Client: The target is an ester cyclase from a Chloroflexota bacterium: MISKEAMHRVILEHVQAENDNARERVLATYSRHSPVFDDVPSGARYTGGDEIVNNYRHLWDGFPALKREITRWTFGDDSVVIELTLSGKHVGMNRGVPASGRQLELRVIAHFQFDDEGRIQQETAYYDALTFTRQLGIARDTAPTARH

The starting minibinder is: EEKVLTPKSLKKFLREKGAKLLAKLPDGRTVEIDPSAFADDVFEFKATDGNVSISPRGDVSKDEVSFFLQFLNPFFQLFLSALKN

Co-folded model of the target and the binder:
């Protein structure tokens, strides 16, 4: 059974590696045995180190200075939930969306499940995808209702 | 009849017709989608009877664009409207 202190340390390294764009350090926090990143709002599920790393490549292509700040922790027996703010400027191609120059500031909840070796077996991310598309200028509110 | 448009040609079509590309959210709200936010060499739009779908162009890997396709198509109903002038 992984300790709370060990889970805390692994998640801190995971997020710090993400903030450093350190692909190999991020992957090292994941399980050696079919790790999963499940991006719930997009419906995309990445299985294995290669798919997970390729997803980071797309993300960093669009947002090379992307930063995560953890704002809250909740610990289970073999799992952790963090609340975080994801921020960065959209200055490159992101999955067919050209650089908008817009600032992303997205609140995210990530649930982490650990394996027997003390590594992340699965990360599951939840966030408001509509907020994401609005911030990047892909979507906007319809014209305001005029007062009559 | 199905009409196939690039993001750029769709944007021009909307401007010429005084129309908007809209998405209906699952909760019933409507938002406007800007076709120019999508790269012309990656995406195409298909319009049939005012309904719209977005898909990758034929030589583009689904992995390269999956986030937006999975998000926009399954959870957003895209359609054309006309602006009242």
């Amino acid at each position: 059974m992984i300790s709370k202190e060990a889970m805390h340390r692994v998640i801190l390294e995971h997020v710090q590696a993400e903030n450093d764009n350190a692909r190999e350090r991020v992957l090292a926090t994941y399980s050696r045995h079919s790790p999963v990143f499940d991006d719930v709002p997009s419906g995309a599920r990445y299985t294995g180190g290669d798919e997970i790393v390729n997803n980071y490549r797309h993300l960093w292509d669009g947002f090379p200075a992307l930063k995560r700040e953890i704002t809250r922790w909740t610990f289970g027996d073999d799992s952790v939930v963090i609340e975080l703010t994801l921020s960065g400027k959209h200055v490159g191609m992101n999955r067919g969306v050209p650089a908008s120059g817009r600032q992303l500031e997205l609140r995210v909840i990530a649930h982490f499940q650990f394996d027997d070796e003390g590594r992340i077996q699965q990360e599951t991310a939840y966030y408001d995808a509509l907020t994401f598309t609005r911030q990047l200028g892909i979507a906007r509110d319809t014209a305001p209702t005029a007062r009559h | 009849e199905e009409k196939v448009l690039t993001p750029k040609s769709l944007k021009k079509f909307l401007r010429e017709k005084g129309a908007k590309l809209l998405a209906k959210l699952p909760d019933g709200r409507t938002v406007e989608i800007d076709p120019s936010a999508f790269a012309d060499d990656v995406f195409e739009f298909k319009a049939t009877d005012g309904n719209v779908s977005i898909s990758p162009r034929g030589d583009v890997s689904k992995d390269e664009v999956s986030f937006f396709l999975q998000f926009l198509n399954p959870f957003f109903q895209l359609f054309l409207s006309a602006l009242k002038n």

How does it sit?

Consultant: Every structure and binding outcome here is predicted rather than measured. The binder's third strand and the following loop form backbone hydrogen bonds: Glu32 to target Arg140, Asp34 to target Ile138, and Ala39 to target Gly96. Its second helix lays Phe67, Phe68 and Phe71 against the target, while its Glu64 forms a salt bridge with target Arg57. This design is our reference until a mutant betters it.

Client: Binder Phe68 rests against target Asn94, Arg95, Val97, Phe132 and Ile138. Tighter or looser binding after F68Y?

Consultant: Predicted to be far looser, with no reliable placement. The added hydroxyl may be costly to bury in this partly hydrophobic pocket.

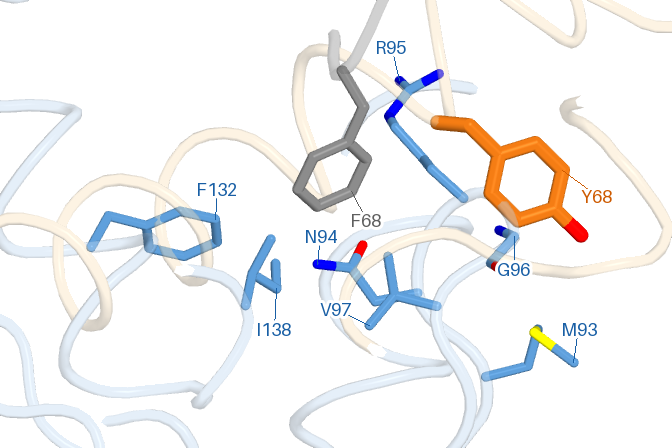
F68Y overlaid on the reference pose, old side chain gray and new orange, with target residues including Val97, Phe132 and Ile138 in blue. In every panel, a dashed line is a polar contact in that particular model; the description keeps to bonds found in a majority of the models.

Client: Would F68Y with L78S, where the leucine has no lasting target contact, be preferred over the reference?

Consultant: No, the reference is expected to bind far better. The mutant finds no convincing pose, which Tyr68 alone could explain.

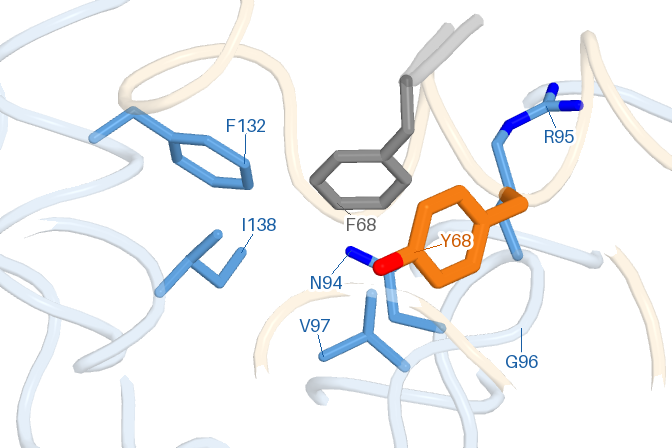
F68Y overlaid on the reference pose, among target Asn94, Val97 and Phe132.

Client: Binder Val31, on the third strand, leans on target Ala139. Where does V31F land relative to the reference?

Consultant: Far below it in predicted binding, with its position uncertain. In this setting, the larger ring may disturb the strand's pairing with the target.

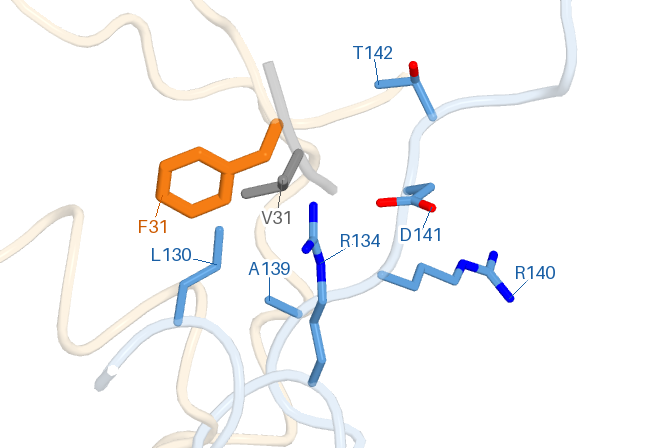
V31F overlaid on the reference pose, near target Leu130, Ala139 and Arg140.

Client: Binder Glu32 also salt-bridges target Arg140, and binder Phe67 meets target Ser42, Arg95 and Phe132. Is E32F with F67M an improvement or a regression?

Consultant: A large predicted regression, without a dependable pose. Losing the charge pair, the aromatic packing or both could be responsible.

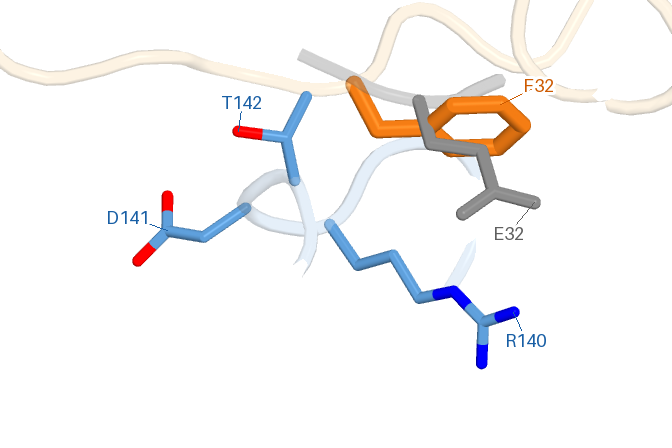
E32F overlaid on the reference pose, beside target Arg140, Asp141 and Thr142.

Client: Binder Phe71 presses against target Ala129 and Thr133. How does F71L look for binding?

Consultant: Promising: modelled binding improves, and this mutant becomes the reference. Leucine only grazes target Pro41, Ser42, Ala129 and Thr133, so a smaller aliphatic side chain may let the helix seat more comfortably than a ring does.

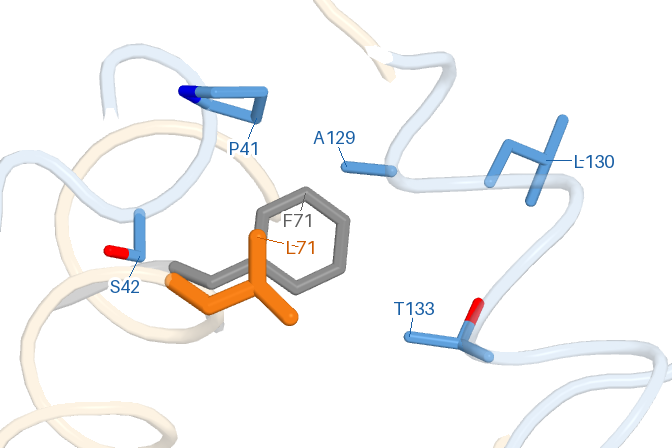
F71L beside target Pro41, Ser42, Ala129 and Thr133.

Client: In the binder, loop residue Val42 lies against target Gly96, and helix residue Gln70 brushes target Ser42, Gly43 and Ala44. With V42I and Q70R, is binding increased, decreased or unchanged?

Consultant: Greatly decreased in the prediction, and no clear pose emerges. Both side chains grow and might crowd the target's backbone, but their effects cannot be separated.

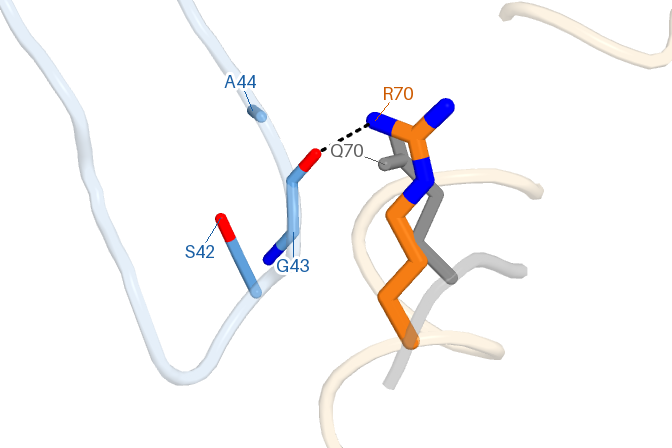
Q70R beside target Ser42, Gly43 and Ala44.

Client: Binder Val31 now skims target Leu130, Arg134, Ala139, Arg140 and Thr142. Tighter or looser after V31F together with V42S, at the contact with target Gly96?

Consultant: Neither, really, as computed, so the reference stays. The ring lies against target Leu130, Arg134, Arg140 and Asp141, while the serine hardly reaches target Gly96. Binder Thr30 gains a hydrogen bond to target Thr142, but binder Leu25 leaves target Leu130 and binder Asp63 loses its bond to target Arg95. Gains and losses may cancel.

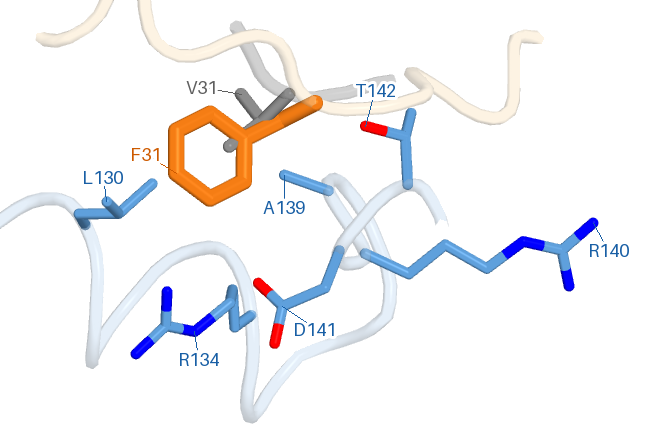
V31F beside target Leu130, Arg134, Arg140 and Asp141.

Client: Would V31F alone, replacing that same lightly engaged valine, be preferred over the reference?

Consultant: No, the reference is predicted to bind far better, and the mutant cannot be placed reliably. This suggests that Ser42 made the ring tolerable, perhaps by giving the binder room to shift.

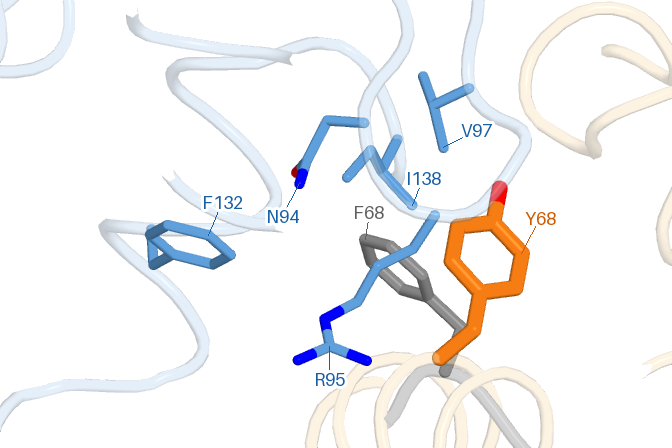
F68Y among target Asn94, Arg95, Val97, Phe132 and Ile138.

Client: Take F68Y, in the pocket by target Val97 and Phe132, with P74N, replacing a helix proline that has no regular target partner. Where does that mutant land?

Consultant: Far below the reference in the prediction, with no settled pose. The hydroxyl is again the likely cause, leaving the asparagine's effect unknown.

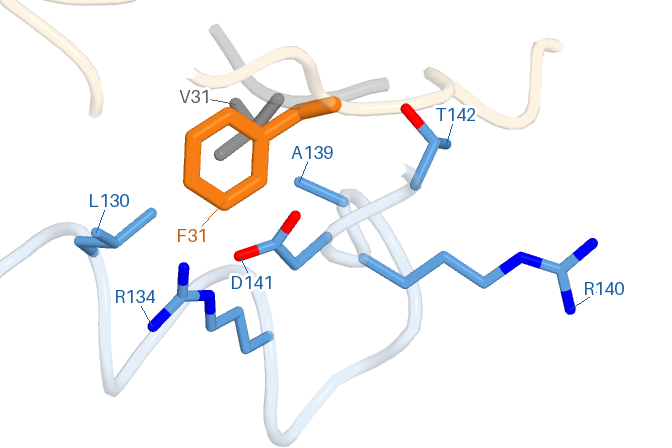
V31F near target Leu130, Ala139 and Thr142.

Client: Binder Phe68 keeps its original pocket contacts with Leu71 present. Is F68Y alone an improvement or a regression here?

Consultant: A large computed regression, again without a trustworthy pose. The pocket seems to reject the hydroxyl with either phenylalanine or leucine at binder position 71.

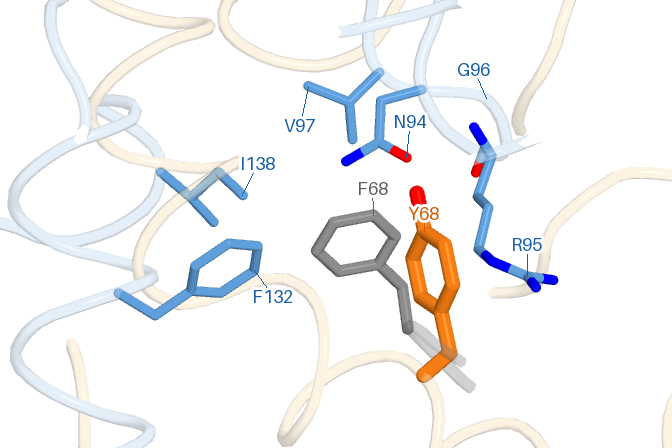
F68Y overlaid on the reference pose, among target Arg95, Phe132 and Ile138.

Client: Binder Leu25, on the second strand, touches target Leu130, and binder Asp34 bonds to target Ile138. How does L25F with D34S look?

Consultant: Poor; predicted binding deteriorates sharply and the placement is uncertain. Serine could keep a backbone bond, so crowding by the ring or a changed loop shape may be responsible.

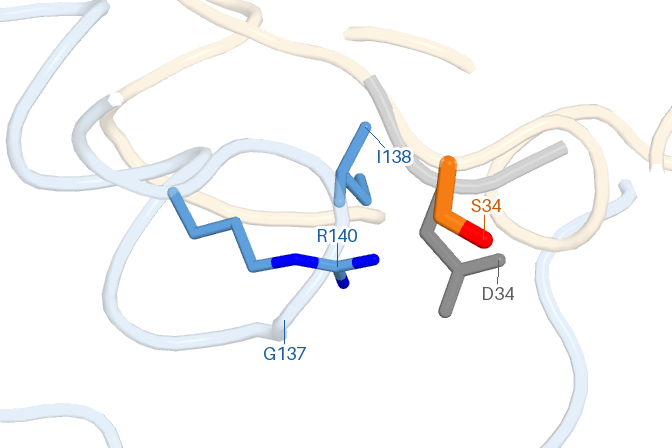
D34S overlaid on the reference pose, near target Gly137, Ile138 and Arg140.

Client: Classify the effect of D34H, at that same backbone bond, plus L71Y, where leucine lightly meets target Pro41, Ser42, Ala129 and Thr133.

Consultant: Modelled binding is greatly decreased, with no firm pose. Restoring a ring at binder position 71 may hurt, though this pair cannot isolate it.

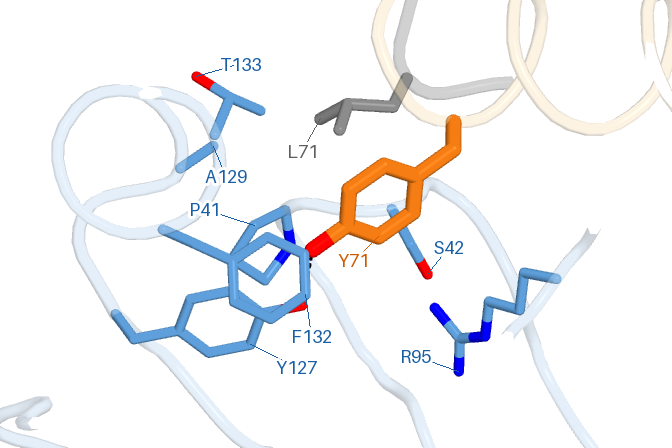
L71Y near target Pro41, Tyr127, Ala129 and Phe132.

Client: Tighter or looser after L71Y alone, replacing those light leucine contacts?

Consultant: Far looser, by prediction. Tyrosine does settle against target Pro41, Ser42 and Ala129, but closer contact need not mean better fit. Its bulk and hydroxyl probably suit this spot poorly.

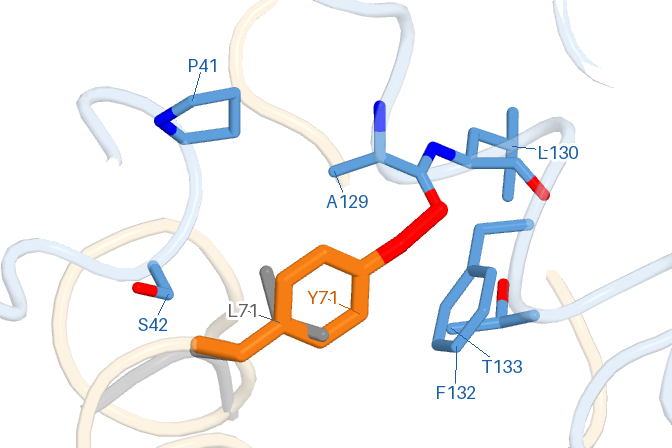
L71Y beside target Pro41, Ser42 and Ala129.

Client: Neither binder Ser9, in the first helix, nor Pro74, in the second, consistently touches the target. Would S9E with P74N be preferred?

Consultant: Yes, it is predicted to bind better and becomes the reference. Neither new residue holds a target contact, but binder Glu64 gains a hydrogen bond to target His58 and binder Phe75 meets target Ala129, while binder Asp63 loses its bond to target Arg95. Removing proline might relax the helix, or glutamate might act through charge; neither can be credited alone.

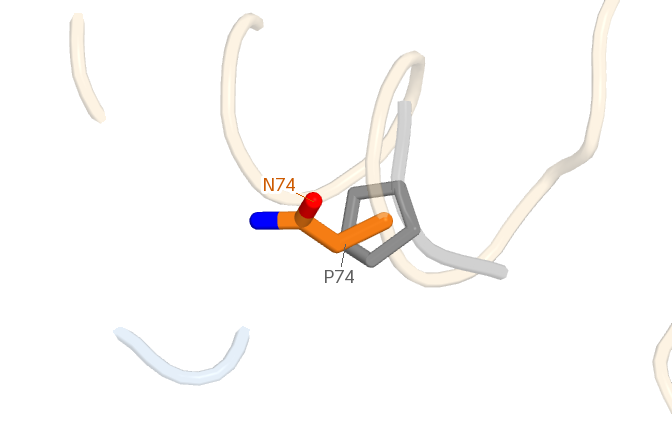
P74N, with no target residue near enough to draw.

Client: Binder Asp63 now lacks a stable partner, while Phe68 still occupies its pocket by target Phe132. Where does D63E with F68Y land?

Consultant: Far below the reference as modelled, with no credible pose. Tyrosine probably suffices to explain it, so this says little about Glu63.

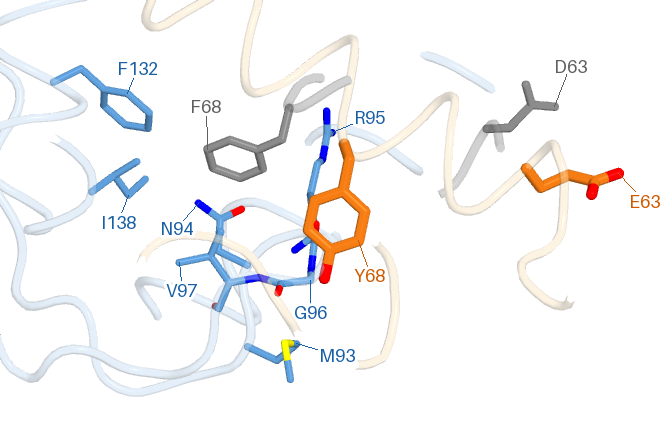
F68Y and D63E overlaid on the reference pose, with target Asn94, Arg95 and Phe132.

Client: Binder Phe75, in the second helix, rests on target Ala129, and binder Leu78 has no persistent contact. Is F75L with L78S an improvement or a regression?

Consultant: Neither; it is predicted to perform on par, and the reference stays. Binder Leu75 reaches target Ala129 and Leu130, and binder Phe68 and Leu71 gain packing. However, binder Glu64 loses its salt bridge to target Arg57 and hydrogen bond to target His58. Nonpolar gains may offset polar losses.

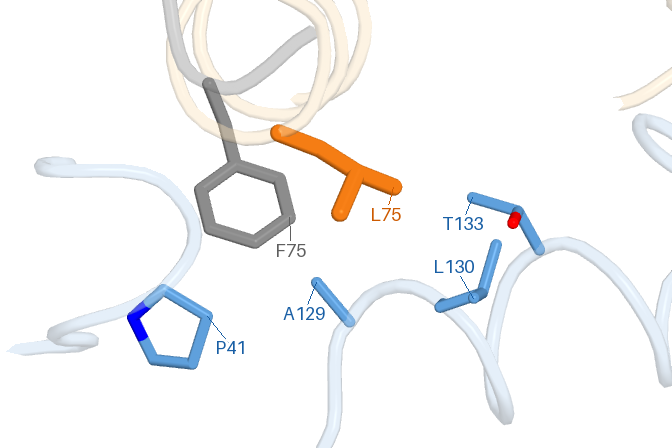
F75L beside target Pro41, Ala129, Leu130 and Thr133.

Client: In this reference, binder Val31 sits against target Leu130. How does V31F look?

Consultant: Poor; expected binding falls steeply. The ring contacts target Leu130, Arg134, Arg140 and Asp141, but binder Phe68 loses target Asn94 and binder Phe76 loses target Thr133. Accommodating it may pull the binder out of place elsewhere.

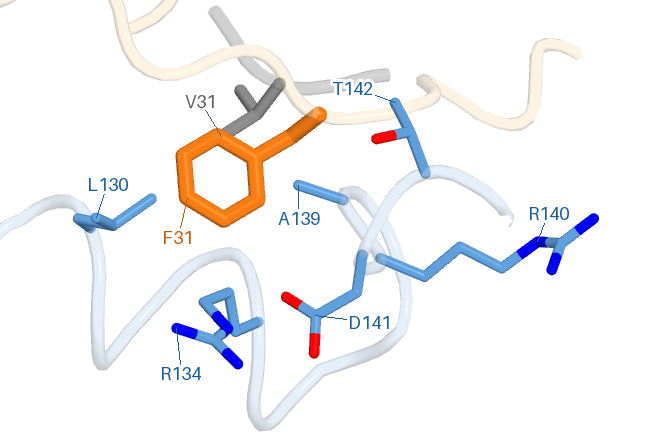
V31F beside target Leu130, Arg134, Arg140 and Asp141.

Client: Which design comes out best overall?

Consultant: The one carrying the substitutions S9E, F71L and P74N. It has a confidently modelled interface and is predicted to bind far better than the start: EEKVLTPKELKKFLREKGAKLLAKLPDGRTVEIDPSAFADDVFEFKATDGNVSISPRGDVSKDEVSFFLQLLNNFFQLFLSALKN

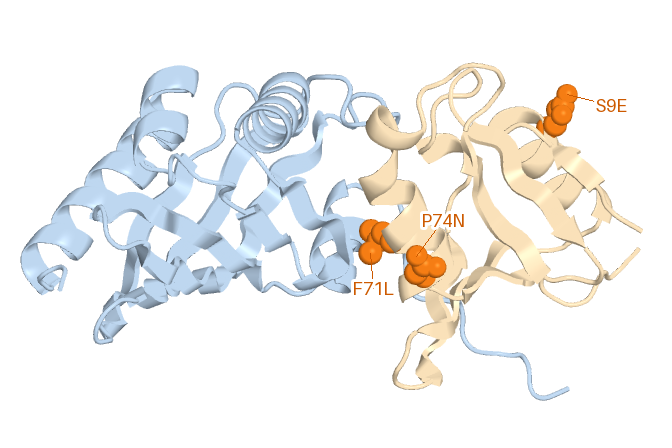
The final complex, target pale blue and binder pale orange, with the side chains changed by S9E, F71L and P74N as orange spheres.

Client: What does this target want from a binder?

Consultant: The predictions favor a design with backbone bonds from binder positions 32, 34 and 39 to target Arg140, Ile138 and Gly96, and acidic side chains at binder 32 and 64 facing target Arg140 and Arg57. On the binder's helix, they favor phenylalanine at 68, alongside Phe67, and leucine at 71, while 75 appears to accept either. Binder Glu9 and Asn74 are favored as a pair. They argue against tyrosine at binder 68 or 71, and against phenylalanine at 31, which is tolerated only alongside Ser42 and brings no gain even then.